The target was a portion of bacterial alkyl hydroperoxide reductase protein F, a component of the cell's defence against peroxides.

Target sequence: MLDTNMKTQLRAYLEKLTKPVELIATLDDSAKSAEIKELLTEIAELSEKVTFKEDNTLAVRKPSFLITNPGSHQGPRFCRFSAGS

Starting sequence of the 93-residue minibinder: MKKGELEEFTKEDKEYANNQKKLMIKFLGRLDEDPDKLEKEFTKEFNKGKKKYKKLIKEKRKKGEPTISKKKEEKALMMMDILAALMIISIMN

Backbone model:
Amino acid sequence: MLDTNMKTQLRAYLEKLTKPVELIATLDDSAKSAEIKELLTEIAELSEKVTFKEDNTLAVRKPSFLITNPGSHQGPRFCRFSAGS
Amino acid sequence: MKKGELEEFTKEDKEYANNQKKLMIKFLGRLDEDPDKLEKEFTKEFNKGKKKYKKLIKEKRKKGEPTISKKKEEKALMMMDILAALMIISIMN
Repeated sequence: MLDTNMKTQLRAYLEKLTKPVELIATLDDSAKSAEIKELLTEIAELSEKVTFKEDNTLAVRKPSFLITNPGSHQGPRFCRFSAGS
Repeated sequence: MKKGELEEFTKEDKEYANNQKKLMIKFLGRLDEDPDKLEKEFTKEFNKGKKKYKKLIKEKRKKGEPTISKKKEEKALMMMDILAALMIISIMN
């Protein structure tokens, strides 16, 4: 959960986006996945150019998410949330 | 709440966030440079600061010093990773 100061700074930073960005999460039913979903949803609410999507059909680690432009498939992938993996 | 865990960020936790934000601002002032070189330099410096912070927190826990929970640490690290990724995508595309 984001605090008010962090939201204000994020909102200002996200205003600099010139292209739409998608947050595409692959989640399971774990508490960790629920936390990630909440966080990504909050970030997407801060900017009209940021969209949150779930795609739980991908053959990747859960939870994970991708940040990319629509249709480009470019961008970093975040698929590690444990100390041992 | 577990024993030895803090609910609030310490000075060291806030310094990590501030240092990474300063790094992002520094690189936002260099957007006229070669984007591939800029991305590589940024990623190198960002990961360096991240490793330093993770080591600091690990050492504090090893000494029995109070720290934020692992859950709160992971959330803070992920927030900074997301901001860095959004910056990279914005400048590279």

The site on the target combined hydrophobic side chains from helices (Leu10, Leu39, Ile43) and strands (Val21, Leu23, Phe65, Ile67). It also took in Tyr13, the loop from Leu17 to Lys19, and charged residues such as Lys32, Glu35 and Glu38. All structures and outcomes below were computed rather than measured, so they are at best reasonable guesses. Each round tested one or more replacements on the current lead, the best design up to that point.

## Round 1: L86I

The replacement L86I exchanged a leucine in binder helix 3 for its isomer. The starting design could not be placed reliably on the target, so the contacts of Leu86 were unknown. The L86I variant, set against the start, was predicted to be a stronger binder, and it became the current lead.

The binder now took a defined position, with Ile86 against target Leu17, Val21 and Leu23. Isoleucine branches closer to the backbone than leucine, and that shape probably suited this hydrophobic patch better.

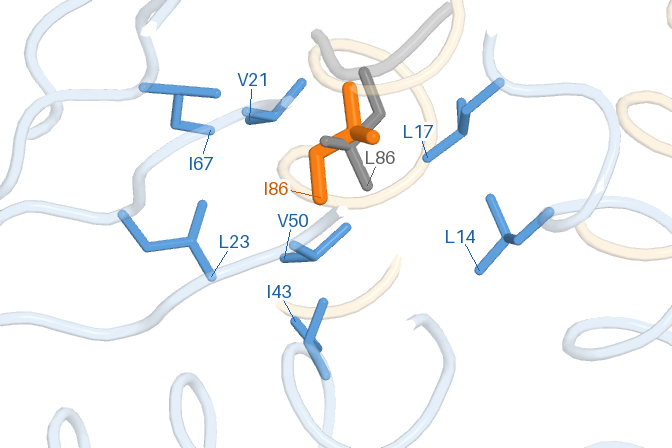
L86I, with the old side chain in gray, the new one in orange and target residues, including Leu17, Val21 and Leu23, in blue. Only one of the repeated predictions is pictured each time, with dashes for its possible hydrogen bonds; the text counts only contacts that most of the models share.

## Round 2: I82Y

One helical turn away, binder Ile82 rested on target Ile43, Phe65 and Ile67. With I82Y, predicted binding weakened greatly. The variant had no reliable placement, which suggested that tyrosine's ring and hydroxyl were too bulky or too polar for this nonpolar space.

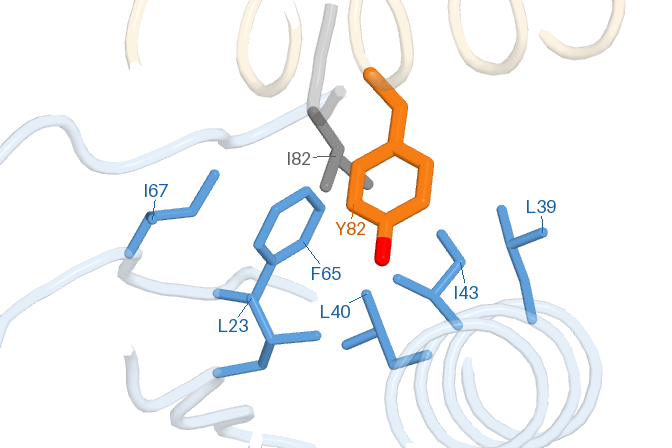
I82Y among target Leu39, Ile43, Phe65 and Ile67.

## Round 3: E74Q

E74Q removed the charge of Glu74 in binder helix 3, which formed a salt bridge with target Lys32, lay against Phe81 and Ser82, and hydrogen-bonded to the Ser82 backbone. Relative to the current lead, it gave an equivalent binder in the prediction and was not kept. Gln74 merely grazed target Phe81, so the lost polar contacts seemed to be worth little, as is common where water competes for them.

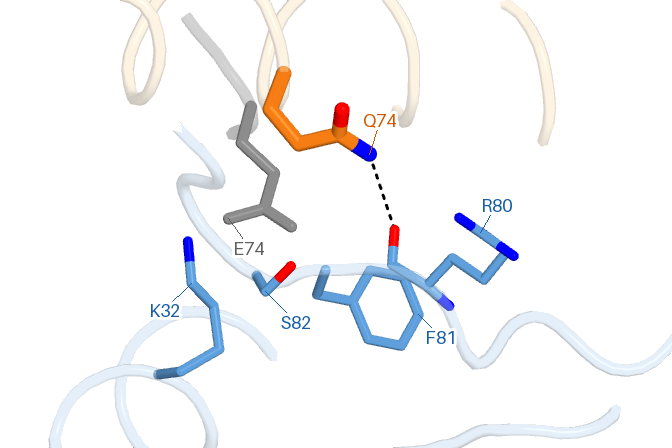
E74Q beside target Lys32, Phe81 and Ser82.

## Round 4: A76V

A76V enlarged Ala76 of binder helix 3, which only brushed target Met1. This variant, set against the current lead, was expected to bind about equally well, and the lead stood.

Val76 made no lasting contact. Elsewhere, new packing on target Tyr13 and Lys16 came with lost packing on Leu17 and Val21. Position 76 itself appeared to be peripheral.

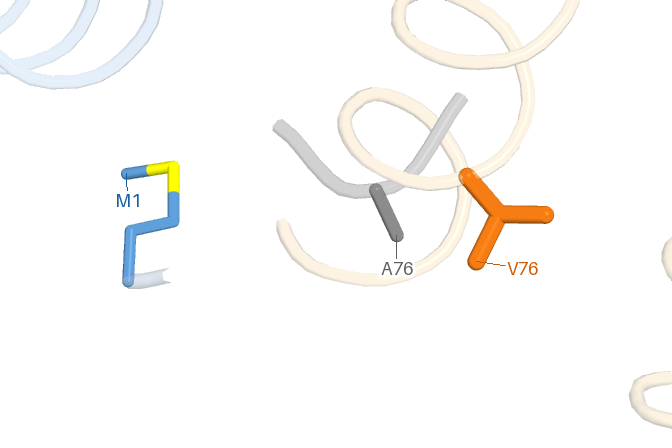
A76V with target Met1.

## Round 5: I89L

Ile89, late in binder helix 3, touched target Ile67 and Pro76. With I89L, modelled binding held steady, and isoleucine was retained.

Leu89 reached target Val21, Ile67, Thr68 and Asn69, and binder Asn93 gained a hydrogen bond to target Asn69. However, binder Ser90 lost its hold on the target's Leu17 to Lys19 loop, so gains and losses may have cancelled.

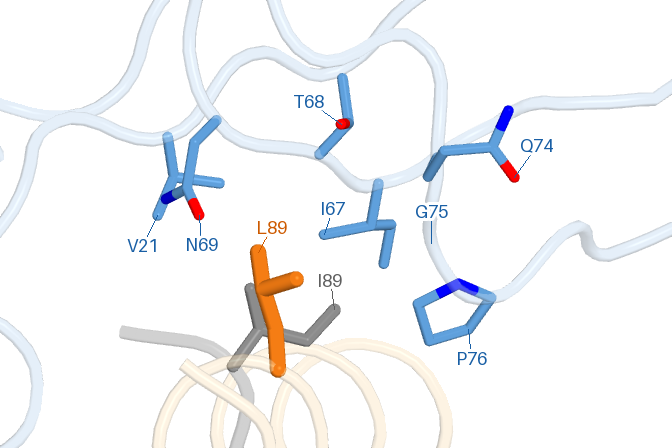
I89L near target Val21, Ile67, Thr68 and Asn69.

## Round 6: L83W

L83W introduced a large ring system in place of Leu83 in binder helix 3, which lightly touched target Leu10, Ile43 and Leu46. Relative to the current lead, it made for a poorer predicted binder. No dependable complex emerged; apparently the light contact of leucine did not mean there was room for tryptophan.

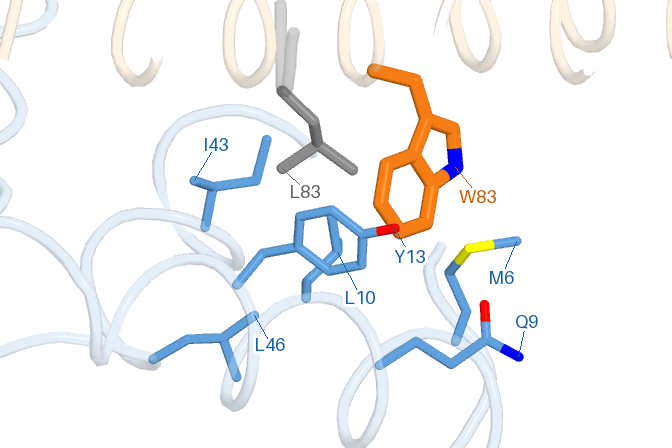
L83W among target Leu10, Tyr13, Ile43 and Leu46.

## Round 7: I82E

I82E put an acidic side chain where binder Ile82 met target Ile43, Phe65 and Ile67. The variant was computed to be a far weaker binder than the current lead, and its position on the target became uncertain. The likely cause was the cost of stripping water from a carboxylate to bury it among nonpolar groups.

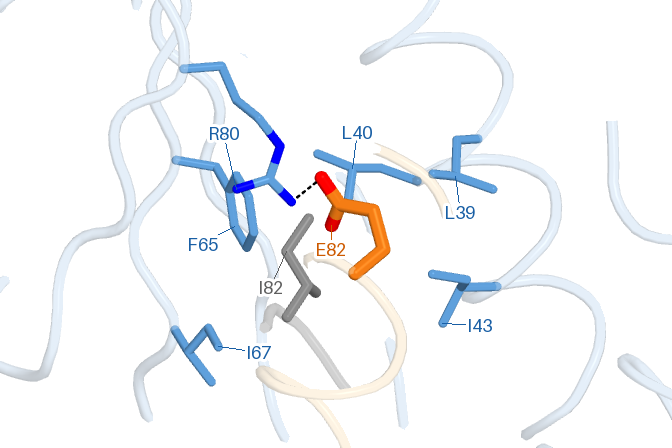
I82E with target Ile43, Phe65, Ile67 and Arg80.

## Round 8: K71Y

Lys71 of binder helix 3 lay against target Glu35 and formed a salt bridge with it. With K71Y, predicted binding stayed about the same, and the lead was unchanged.

Tyr71 leaned on target Lys32 and Phe81, while binder Lys75 took over the pairing with target Glu35. Binder Ser90 also gained backbone hydrogen bonds with target Thr18 and Lys19. These contacts may have made up for the original bridge.

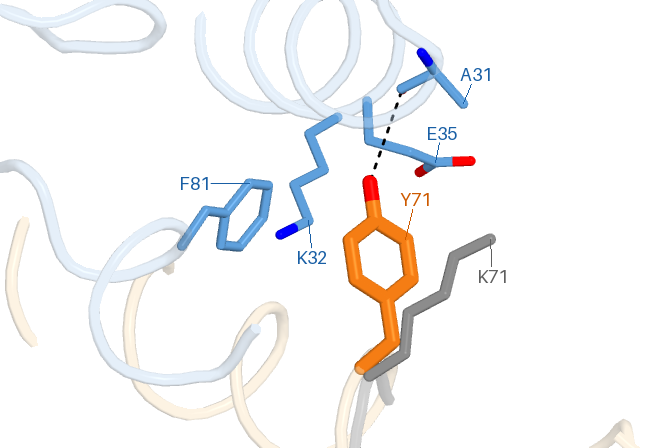
K71Y beside target Lys32, Glu35 and Phe81.

## Round 9: K21E+K54T+M78V+N93Q

This round changed four binder residues. Lys21 in helix 1 touched target Met6 and Leu10, and Lys54 in helix 2 had no regular partner. Met78 in helix 3 sat against target Leu39, Phe65 and Phe81, and the backbone of the terminal Asn93 hydrogen-bonded to target Lys19.

Relative to the current lead, K21E+K54T+M78V+N93Q was predicted to give a poorer binder. It had no well-defined bound position. The shorter side chain at 78 or the reversed charge at 21 could have been responsible, but neither was tested alone.

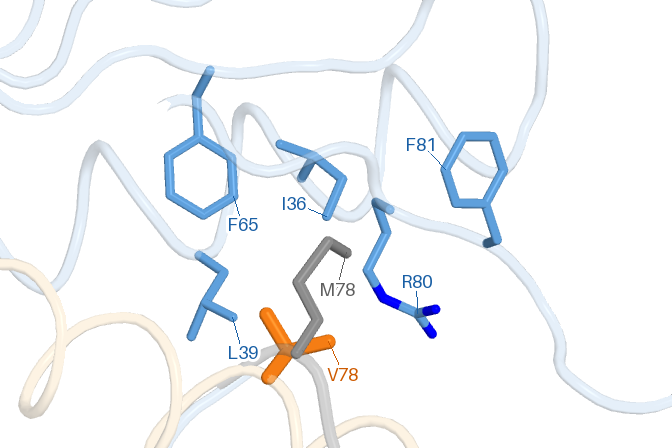
M78V among target Ile36, Leu39, Phe65 and Phe81.

## Round 10: K50I+E74D+M78F+N93S

Here Lys50 of binder helix 2, which had no lasting target contact, changed along with three interface residues. Binder Glu74 engaged target Lys32, Phe81 and Ser82, Met78 met target Leu39, Phe65 and Phe81, and Asn93 bonded to target Lys19.

The K50I+E74D+M78F+N93S variant, set against the current lead, was a weaker binder as modelled, and it could not be placed with confidence. Both this set and the previous one removed Met78, hinting that its flexible chain mattered, although both also altered Asn93.

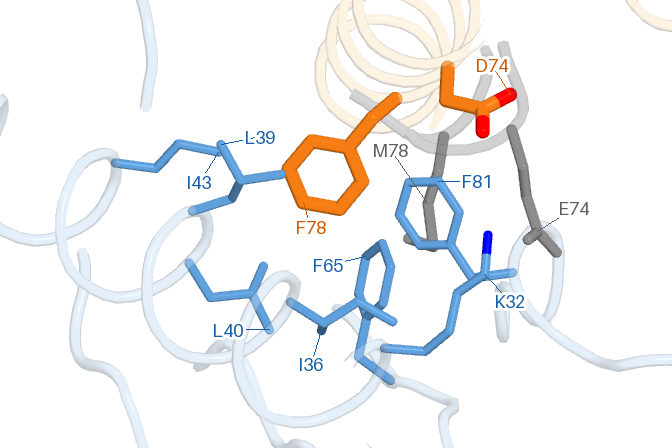
M78F and E74D with target Lys32, Leu39, Phe65 and Phe81.

## Round 11: E74L

E74L put a nonpolar residue in place of binder Glu74, the partner of target Lys32, Phe81 and Ser82. With this replacement, computed binding held steady, and it was not carried forward. Leu74 kept contact only with target Phe81, while binder Lys70 reached target Ala83. As in round 3, the salt bridge appeared dispensable.

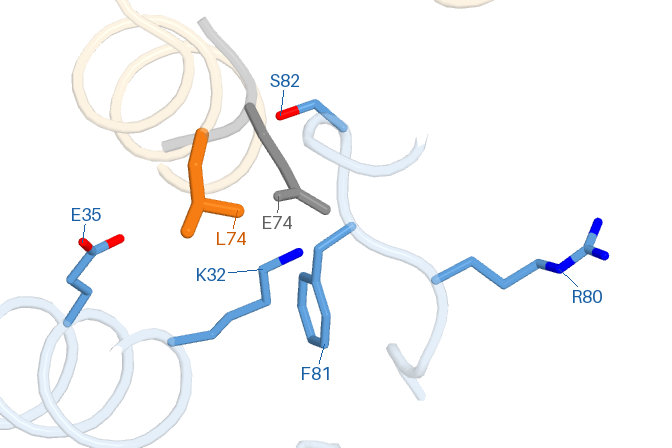
E74L near target Lys32, Phe81 and Ser82.

## Round 12: I82W

I82W placed the largest side chain where binder Ile82 contacted target Ile43, Phe65 and Ile67. Relative to the current lead, it made the design a much poorer predicted binder, with no trustworthy bound structure. Tryptophan is largely nonpolar, so this result, together with those for tyrosine and glutamate, suggested that the position needed compactness as well as hydrophobicity.

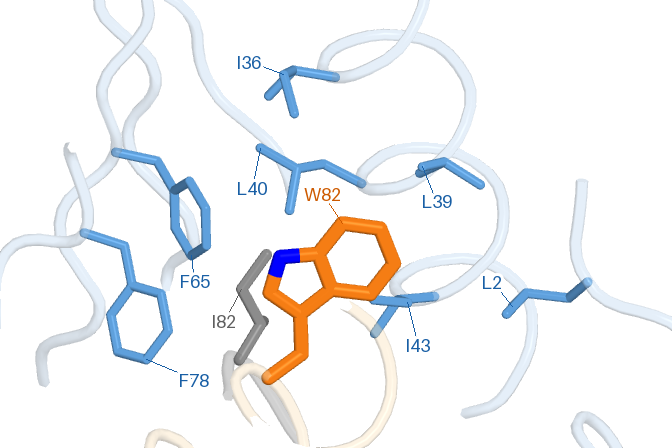
I82W among target Leu39, Leu40, Ile43 and Phe65.

## Round 13: L28Y

Leu28 in binder helix 1 lay against target Tyr13. The L28Y variant was predicted to bind about as well as the current lead, which was retained. Tyr28 rested on target Lys16 instead, apparently trading one modest contact for another.

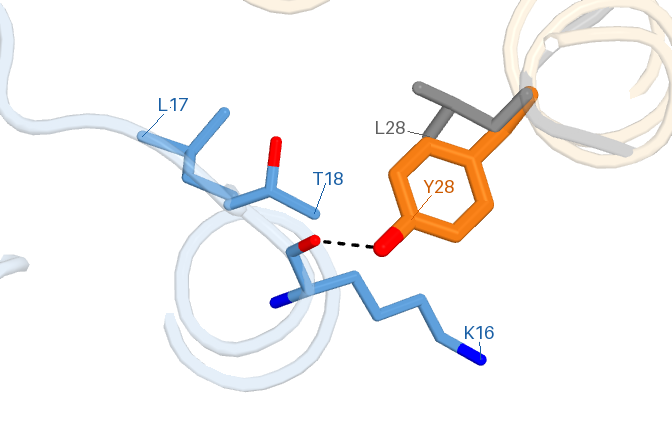
L28Y near target Lys16, Leu17 and Thr18, with the old binder overlaid on the new pose.

## Round 14: L28P

L28P replaced the same binder leucine, the neighbour of target Tyr13, with proline. With this change, expected binding was about level, and the lead stayed as it was. Pro28 made no persistent target contact. Since proline also tends to disrupt helices, its tolerance suggested that the interface depended little on this position.

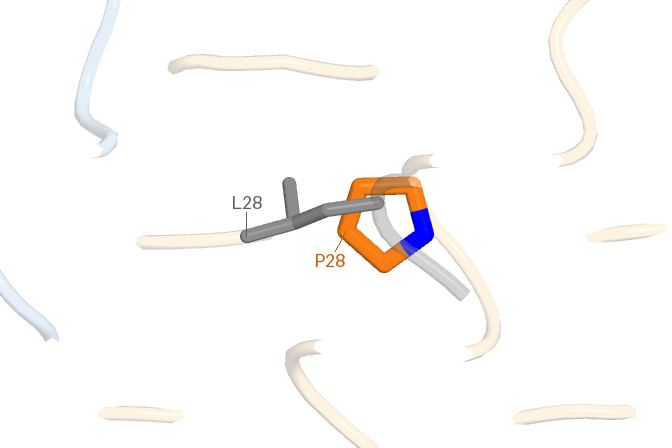
L28P, with the old binder overlaid on the new pose and no target residue near enough to be drawn.

## Round 15: K54H+K71T+A76L+I89A

Of the binder residues replaced here, Lys54 had no steady partner, Lys71 paired with target Glu35, Ala76 grazed target Met1, and Ile89 touched target Ile67 and Pro76. Relative to the current lead, K54H+K71T+A76L+I89A yielded an equivalent predicted binder and was not adopted.

His54, Thr71 and Leu76 had no sustained contact with the target, whereas Ala89 touched target Val21 and binder Lys75 settled against target Glu35. A few contacts elsewhere were lost, yet none of the four original side chains seemed essential.

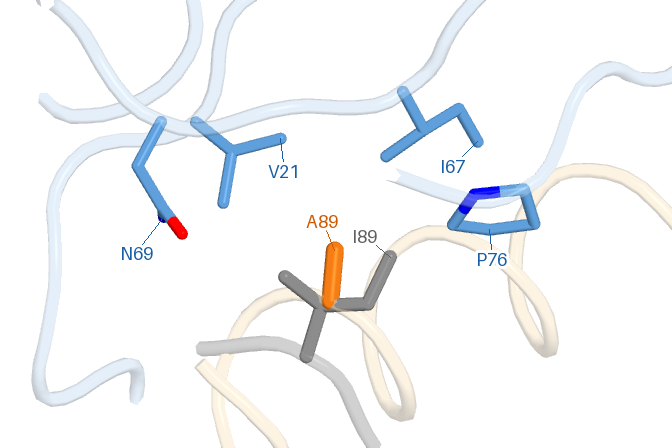
I89A with target Val21, Ile67, Asn69 and Pro76.

## Round 16: I86E

I86E introduced a charge where binder Ile86 nestled against target Leu17, Val21 and Leu23. The variant, set against the current lead, was predicted to be a far weaker binder. It lost its defined placement, probably because these nonpolar side chains offered a carboxylate nothing in exchange for water.

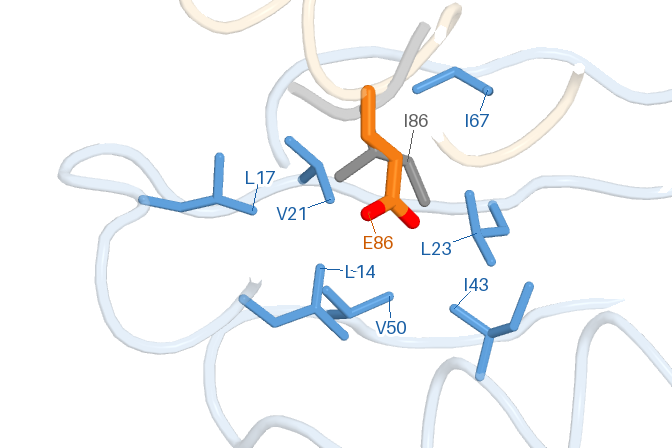
I86E among target Leu17, Val21, Leu23 and Ile67.

## Round 17: S90Q

Ser90, near the end of binder helix 3, touched target Leu17 and hydrogen-bonded through its backbone to target Thr18 and through its hydroxyl to the backbone of target Lys19. With S90Q, predicted binding improved greatly, and the variant became the current lead.

Gln90 lay along target Leu17 and Lys19. Its side chain bonded to the backbones of target Thr18 and Lys19, and its own backbone bonded to Lys19. The longer reach of glutamine, whose amide both donates and accepts hydrogen bonds, probably suited the loop's available peptide groups. Elsewhere, the binder's N-terminal region gained contacts with target Met6 and Gln9, while helix 3 gave up some packing.

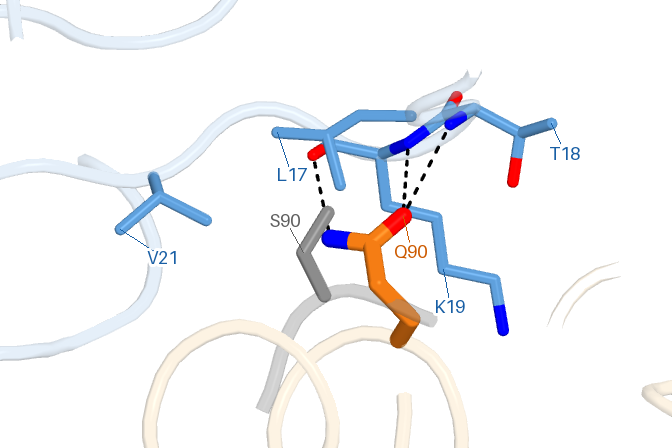
S90Q beside target Leu17, Thr18, Lys19 and Val21.

## Round 18: A17Y+K21I+M87T+I89W

In helix 1 of the new lead, Ala17 touched target Met6 and Lys21 touched target Gln9. In helix 3, Met87 met target Tyr13 through packing and a backbone hydrogen bond, and Ile89 now rested on target Val21 and Thr68. Relative to the current lead, A17Y+K21I+M87T+I89W made a better predicted binder, and all four replacements were kept.

Binder Tyr17 covered target Leu2 and Met6 and hydrogen-bonded to the Met6 backbone, while Ile21 lay against target Gln9 and Tyr13. Binder Thr87 added a side-chain hydrogen bond to target Tyr13, and Trp89 spread over target Val21, Ile67, Thr68 and Asn69. Binder Lys75 gained a salt bridge with target Glu38 as Lys71 lost its bridge with target Glu35. Broader packing and new hydrogen bonds plausibly explained the gain, but no single replacement could be credited.

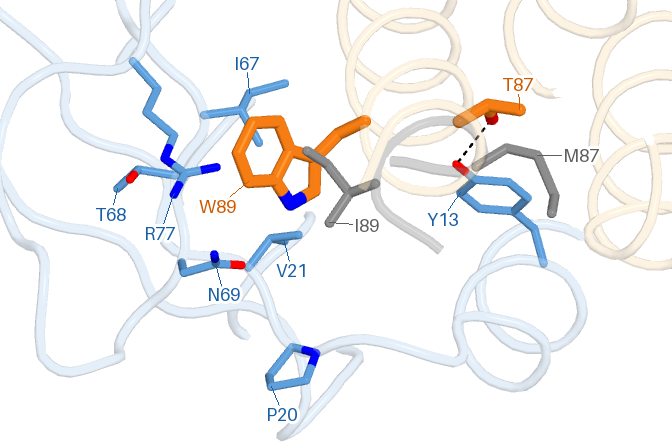
I89W and M87T with target Tyr13, Val21, Ile67, Thr68 and Asn69.

## What the predictions favored

The best design overall carried A17Y+K21I+L86I+M87T+I89W+S90Q. It was predicted to bind far better than the start, with a confidently modelled interface.

Final sequence: MKKGELEEFTKEDKEYYNNQIKLMIKFLGRLDEDPDKLEKEFTKEFNKGKKKYKKLIKEKRKKGEPTISKKKEEKALMMMDILAAITIWQIMN

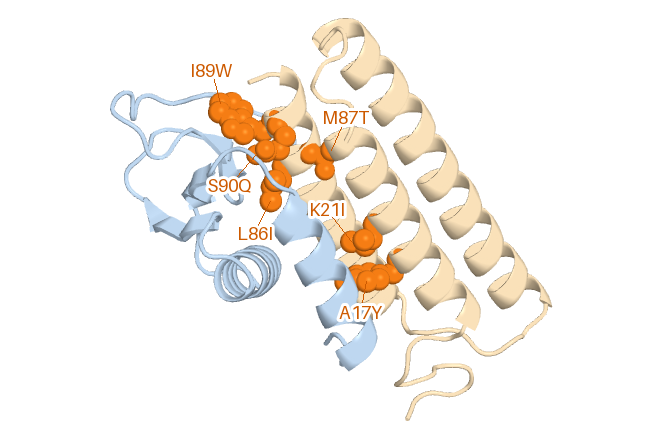
The final complex, with the target in pale blue, the binder in pale orange and side chains that differ from the start as orange spheres.

The predictions favored an interface carried by binder helix 3, with compact hydrophobic residues at its centre: Ile82 against target Leu39, Leu40, Ile43 and Phe65, and Ile86 against target Leu17 and Leu23. They strongly favored glutamine over serine at binder position 90, where it hydrogen-bonded to the target's Thr18 and Lys19. Support for the binder's flexible Met78, its Thr87 and Trp89, and Tyr17 and Ile21 in helix 1 was less direct, since it came only from combined replacements.

Binder positions 28, 71, 74 and 76 tolerated varied side chains, and the salt bridges at 71 and 74 appeared optional. The changes to avoid, according to the predictions, were a negative charge at 82 or 86, a bulky aromatic ring at 82 or 83, and even leucine in place of isoleucine at 86.